The target is a HIT family protein from Aestuariimicrobium: MSMEGCIFCRIVKGDVPAREVFRDDTAVAFLDLSPKSPGHTLVVPTTHTENLTSEPAGLALMADAVTTVARTITDRLGASGVTAQINSGAAAGQEVFHLHVHLIPRYQPGQSPRGGPDEMLTQLLGS

The starting antibody Fv, with heavy (H:) and light (L:) chains each numbered sequentially: VH: QVQLVQSGAEVKKPGASVKVSCKASGYNFLESEMHWVRQAPGQGLEWMGRISPLFLITKYAPRLQDRVTMTRDTSTSTVYMELSSLRSEDTAVYYCASFEGWDLYWGQGTTVTVSS VL: DVVMTQSPLSLPVTLGQPASISCKSSQSLLDNDGFTNLNWFQQRPGQSPRRLIYQNDKRSPGVPDRFSGSGSGTDFTLKISRVEAEDVGVYYCLQSSDKYDLFGQGTRLEIK

Predicted starting complex, target first:
């Protein structure tokens, strides 16, 4: 299900452009606009749910997508690890109320990939 | 190429308000945050706040939060910064700045002079 | 509220010699996911500021390797291993957070 006022629902529908890394029936993943590291990616369920504790249980619906995107980050950007973070609820710092997992790449010193978001997208897509 | 073009210089009296515009081009305006930074004559940089045009989320410097408002017009790709209850110490050059990914772009600056 | 304090405020340096600028925060800048949100900016005379260092110790694209950032928690340092004439300007640390950002006072670097 989607909600008209939700910007992540609009990205899922394709109504708003995003630098998409992954898309299937369960989830869409796209680059964060204020990345904490090169390749910082958001994964959102295609069904609108507000946060981790809302129904339907959106994390369960997109668990395979989260794992796949984290592996893509490791393999194609050379990340040594990935921090997965969910801010559930305003008290935890959530500001967009459509569930999203932050996948934040971690690099060893000197191994961070070069370039901006277009270069990150190209590497993540494998072209 | 990314460009941030600001509105022209303003002269204001104490107690008035000023609204400075910043028009973005060369990238997707909705996919970046816009920051406002000012620099008074002979002084350092002061961060004023930021706006996410896509989400309409604003964050303001604690010193200014009672007097500053940031808005946007998506049809013109423009962000506005309004500072109210102006004082002489608000005399400064006001800059918009945007991160598109890791790259930082600055507007040309807008001089605001507050004098009686 | 966080307070950012730079020292020195004025730094005369001989060409080719190292320079070191300190920035201290009243609160730890380590966030929940283990990143230190401390940036260093350079403003050359008559120019817009540019970011030299992000996340404490990572150089922005195009920044020469003579610039390095280090530190942890509340104490941070920008080092220039060999000062060049083009390095004249004012240097600012900036903390970033989900609530607000804050510049230090600036350090004016000059060639003596």
């Amino acid at each position: 299900m989607s909600m008209e006022g939700c910007i992540f629902c609009r990205i899922v529908k394709g109504d708003v452009p995003a630098r998409e890394v992954f898309r299937d029936d369960t989830a869409v993943a796209f680059l964060d606009l204020s990345p904490k590291s090169p390749g910082h990616t958001l994964v959102v369920p295609t069904t609108h749910t507000e946060n981790l504790t809302s129904e339907p249980a959106g994390l369960a619906l997109m668990a395979d997508a989260v794992t796949t995107v984290a592996r893509t980050i490791t393999d194609r950007l050379g990340a040594s690890g990935v921090t997965a973070q969910i801010n559930s609820g305003a008290a935890a710092g959530q500001e967009v109320f459509h569930l999203h997992v932050h996948l934040i790449p971690r690099y060893q010193p000197g191994q961070s990939p070069r370039g901006g978001p277009d270069e990150m997208l190209t590497q993540l897509l494998g072209s | 190429q990314v460009q941030l073009v600001q509105s022209g210089a303003e002269v204001k009296k104490p107690g008035a308000s000023v609204k400075v515009s910043c028009k973005a081009s060369g990238y997707n305006f909705l996919e970046s945050e816009m920051h406002w930074v000012r620099q008074a004559p002979g002084q350092g940089l002061e961060w004023m706040g930021r706006i996410s045009p896509l989400f309409l989320i604003t964050k303001y410097a604690p010193r200014l939060q009672d007097r500053v408002t940031m808005t946007r017009d998506t049809s013109t790709s423009t962000v506005y910064m309004e500072l109210s209850s102006l004082r002489s110490e608000d005399t400064a050059v006001y800059y918009c700045a945007s991160f598109e990914g890791w790259d930082l772009y600055w507007g040309q600056g807008t001089t605001v002079t507050v004098s009686s | 509220d966080v307070v950012m304090t730079q020292s020195p405020l004025s730094l005369p340096v001989t060409l080719g010699q190292p320079a070191s600028i300190s920035c201290k925060s009243s609160q730890s800048l380590l966030d929940n996911d283990g990143f230190t949100n401390l940036n260093w900016f350079q403003q050359r005379p008559g120019q817009s500021p540019r970011r030299l260092i992000y996340q404490n110790d990572k150089r922005s694209p195009g920044v020469p390797d003579r610039f390095s950032g280090s530190g942890s928690g509340t104490d941070f340092t920008l080092k220039i291993s060999r000062v060049e004439a083009e390095d004249v300007g004012v240097y600012y640390c900036l903390q970033s957070s989900d609530k607000y950002d804050l510049f230090g006072q600036g350090t004016r670097l000059e060639i003596k």

All structures and binding effects here are computed, not measured.

## Design 1

L:D31->L and L:F35->Y alter CDR-L1, where L:D31 forms a salt bridge with target K36 and L:F35 rests against target K36, S37, I104 and R106. The binder is now predicted to bind far less readily, and its placement is uncertain. Leucine cannot pair with lysine's charge, a plausible cause, though the tyrosine may contribute.

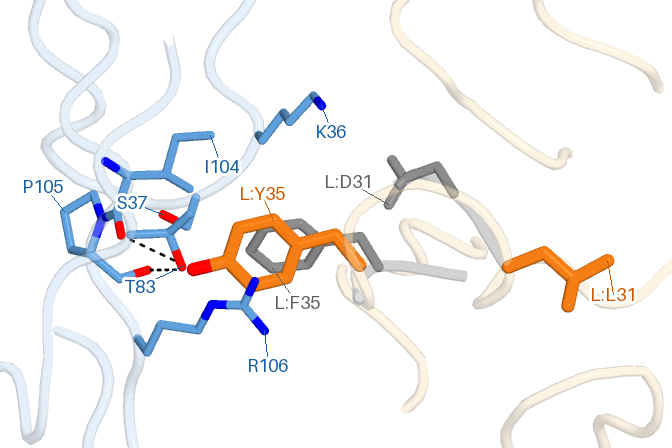
L:D31->L and L:F35->Y near K36, S37, I104 and R106, with old side chains gray, new ones orange and target residues blue. Only one of the repeated predictions is pictured each time, with dashes for its possible hydrogen bonds; the text counts only contacts that most of the models share.

## Design 2

H:E31->Y replaces a CDR-H1 residue that grazes target P17, A18, R19 and L33, while L:D31->Q neutralizes the partner of K36. Predicted affinity comes out behind the baseline. No reliable pose emerges, but both mutations remove an acid near a basic target residue, so either could be responsible.

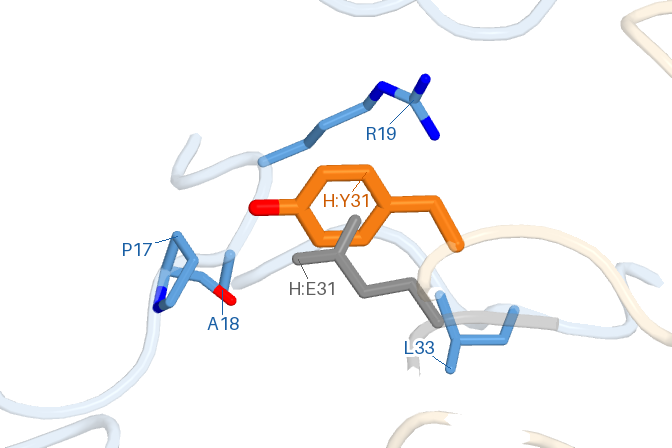
H:E31->Y beside target P17, A18, R19 and L33.

## Design 3

H:W102->Y shrinks a CDR-H3 ring that brushes target G115, G116 and P117; L:N37->S changes a residue with no lasting contact. Predicted affinity is essentially unchanged. The tyrosine lies against both glycines and hydrogen bonds to the G115 backbone, but H:E100 loses its salt bridge to target R19. Gain and loss may cancel, and the baseline stays.

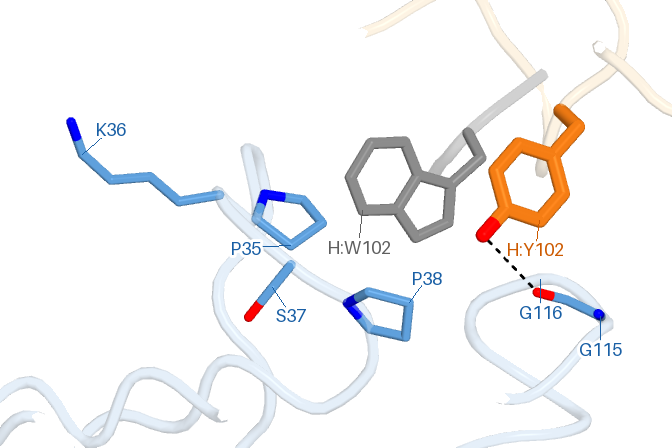
H:W102->Y with target P35 to P38, G115 and G116.

## Design 4

H:N28->L and L:G34->N change residues that skim target P17 and R106, respectively, and L:D31->A removes the acid facing K36. Modelled binding worsens, with no dependable pose. The missing salt bridge is again a suspect, although replacing glycine could also strain CDR-L1.

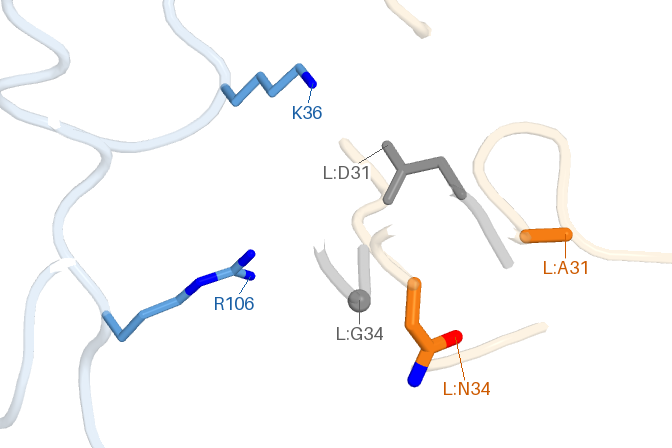
L:D31->A and L:G34->N near target K36 and R106.

## Design 5

L:F35->Q swaps the ring lying on target K36, S37, I104 and R106 for an amide, and L:Y54->H alters a framework residue without steady contact. Owing to the pair, the complex is predicted to weaken sharply. The pose is too uncertain to show why, and neither mutation can be singled out.

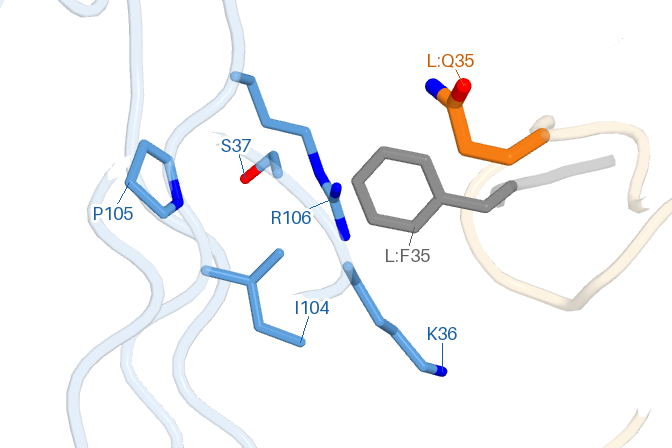
L:F35->Q with target K36, S37, I104 and R106.

## Design 6

H:K59->F replaces the CDR-H2 lysine paired with target E95, and L:Y54->T shortens the framework tyrosine. Predicted binding heads steeply downward, leaving no trustworthy pose. Phenylalanine offers E95 no countercharge, which may explain the drop, though the threonine could share the blame.

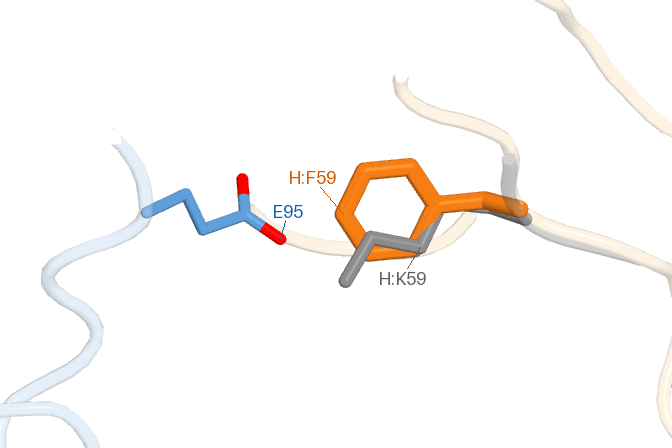
H:K59->F near target E95, with the variant laid onto the earlier pose.

## Design 7

H:E33->H changes a CDR-H1 residue in faint contact with target S34, and L:Y54->K puts a charge at the framework position. The binder is expected to bind about as before, so neither is kept. The histidine hydrogen bonds to S34 and the lysine just reaches target P35. Evidently a new hydrogen bond need not bring a net gain, and this baseline can do without L:Y54.

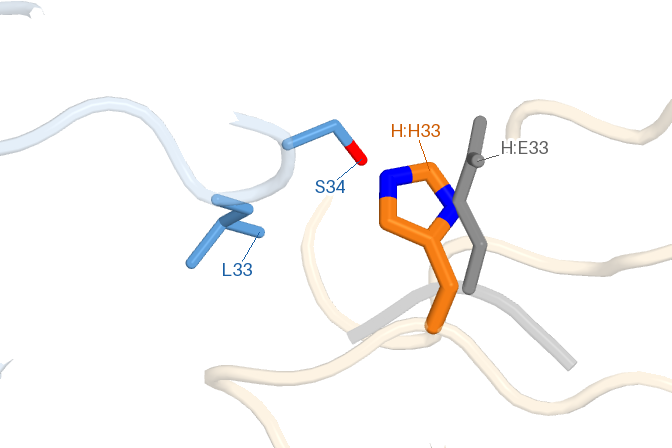
H:E33->H beside target L33 and S34.

## Design 8

H:P53->V and H:F55->Y both lie in CDR-H2. The proline has no steady contact, while the phenylalanine covers target I7 and F8, in a helix, and V96. Predicted affinity comes out ahead, and both mutations enter the baseline.

The tyrosine keeps those contacts and adds target L33; the valine stays off the target. H:L30, H:L54 and L:D33 gain packing on target P17, V16 and I104, respectively. Removing proline may let the loop settle over this hydrophobic patch, but the two effects cannot be separated.

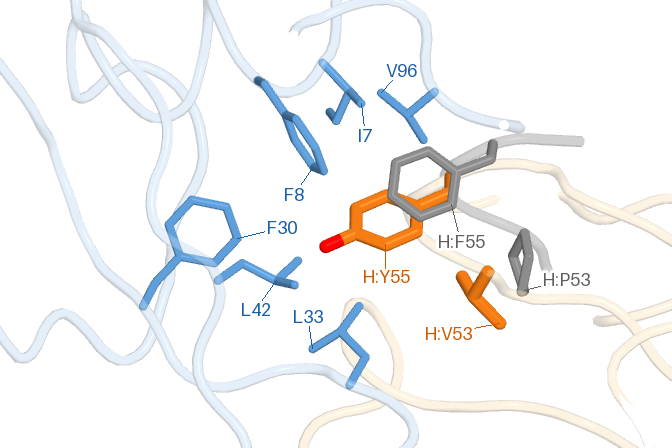
H:P53->V and H:F55->Y with target I7, F8, L33 and V96.

## Design 9

H:W102->F trims a ring now resting on target P38, L:D31->N neutralizes the K36 partner, and L:F35->E puts an acid where the ring met K36, I104 and R106. The prediction is a loss in affinity.

L:E35 pairs with R106 and L:D98 with K36, but L:N31 only grazes K36 and H:F102 has no stable contact. L:D33 also loses its K36 salt bridge, I104 packing and backbone hydrogen bond with R106. The new charge pairs apparently fail to repay the disrupted network.

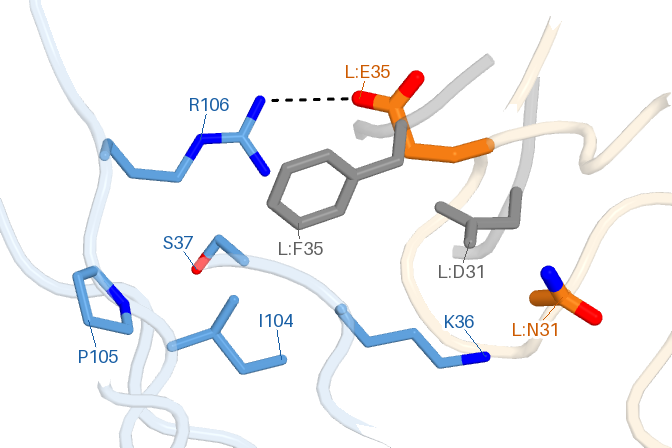
L:D31->N and L:F35->E with target K36, S37, I104 and R106.

## Design 10

H:W102->F now comes alone, replacing the tryptophan on target P38. Modelled binding improves, and this becomes the baseline. The phenylalanine nestles against target P35, S37 and P38, suggesting that a compact, nonpolar ring suits this proline-rich loop; tyrosine, with its hydroxyl, settled on the glycines instead. The accompanying mutations probably masked this benefit in design 9.

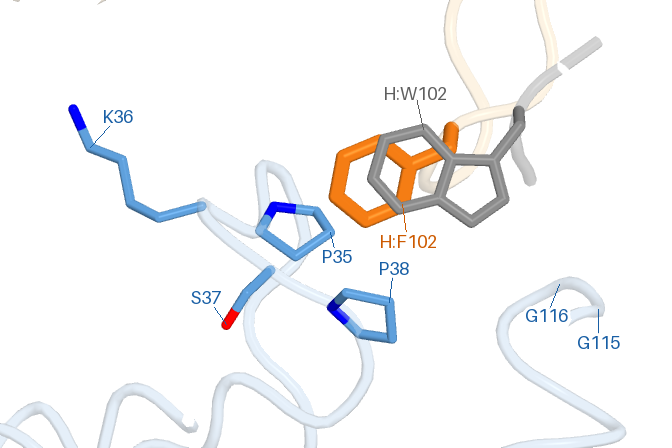
H:W102->F with target P35 to P38, G115 and G116.

## Design 11

L:D31->N and L:D33->E change two aspartates salt-bridged to target K36. L:D33 also lies against K36 and I104 and shares a backbone hydrogen bond with R106. With these mutations, the predicted complex weakens greatly and has no clear pose. Losing one charge while lengthening the other side chain may spoil the pairing. Every design that replaces L:D31 has fallen behind, though none changes it alone.

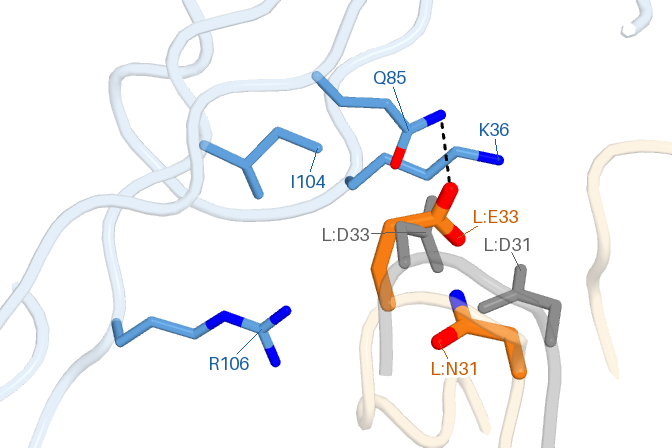
L:D31->N and L:D33->E with target K36, Q85, I104 and R106.

## Design 12

H:E100->Y replaces a CDR-H3 acid that by now only brushes target R19, and L:D101->S changes a CDR-L3 residue without steady contact. Predicted binding moves upward, and both are carried forward.

The tyrosine rests on target P117, H:F99 gains S34 and P35, and H:E31 packs against R19. Trading an underused charge for ring-on-proline packing is a likely reason, although the serine could help indirectly.

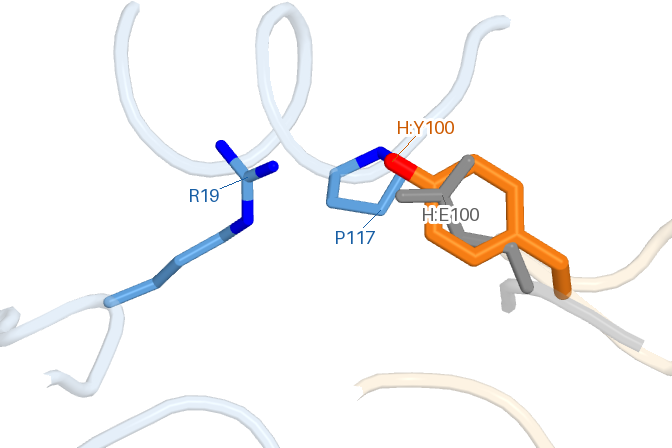
H:E100->Y with target R19 and P117.

## Design 13

H:N28->T and L:L29->M change CDR1 residues with no steady contact, while L:F35->Q removes the ring from target K36, I104 and R106. The binder is predicted to bind more readily, and all three join the baseline.

H:T28 just reaches R19, L:Q35 grazes R106, and L:M29 stays clear. L:D33 trades its K36 salt bridge and backbone hydrogen bond for a salt bridge to R106, while L:N32 meets target N87 and L:Y54 meets S37. The light chain seems to reseat itself. L:F35->Q also appeared in design 5, so its effect probably depends on the surrounding residues.

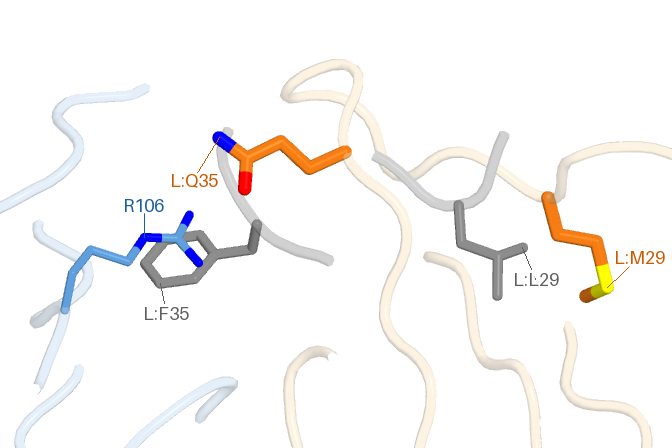
L:F35->Q and L:L29->M with target R106, the old binder laid onto the new pose.

## Design 14

H:E31->N neutralizes a residue that now lies against target R19 and L33 and forms a salt bridge with R19. Predicted affinity falls far behind the baseline. Asparagine keeps only L33, and L:R59 and L:P61 lose their contacts with target P109 and P113. This lone mutation suggests that the R19 salt bridge helps steady the whole interface.

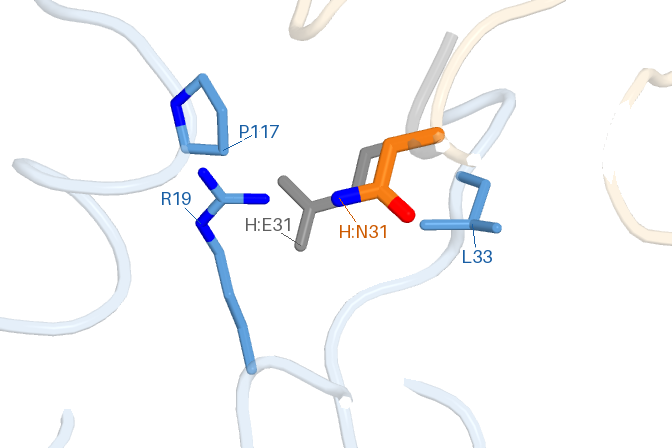
H:E31->N with target R19, L33 and P117.

## What the predictions favor

Design 13 is the best overall, with a confidently modelled interface and predicted binding far above the start. It carries H:N28->T, H:P53->V, H:F55->Y, H:E100->Y, H:W102->F, L:L29->M, L:F35->Q and L:D101->S.

Its sequence: VH: QVQLVQSGAEVKKPGASVKVSCKASGYTFLESEMHWVRQAPGQGLEWMGRISVLYLITKYAPRLQDRVTMTRDTSTSTVYMELSSLRSEDTAVYYCASFYGFDLYWGQGTTVTVSS VL: DVVMTQSPLSLPVTLGQPASISCKSSQSMLDNDGQTNLNWFQQRPGQSPRRLIYQNDKRSPGVPDRFSGSGSGTDFTLKISRVEAEDVGVYYCLQSSDKYSLFGQGTRLEIK

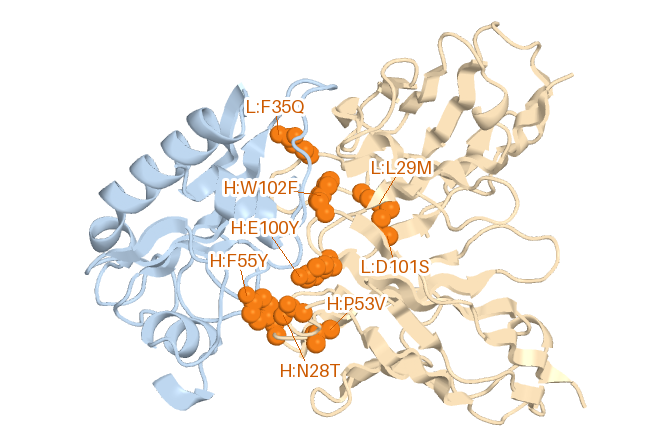
The final complex, target pale blue and binder pale orange, with side chains that differ from the start as orange spheres.

The predictions favor matching the target's charges: glutamate at H:31 for R19, aspartates at L:31 and L:98 for K36, aspartate at L:33 for R106, and lysine at H:59 for E95. They also favor leucine at H:54 and tyrosine at H:55 over the hydrophobic patch around target I7 and L33, phenylalanines at H:99 and H:102 along the S34 to P38 loop, and tyrosine at H:100 on P117. In the final model, L:Y54, L:Q55, L:K58, L:R59 and L:P61 add packing and hydrogen bonds along target R106 to R114.

Avoid neutralizing H:E31 and, on less direct evidence, L:D31 or H:K59. Avoid adding a polar contact at the expense of existing ones, and judge L:35 together with its neighbors.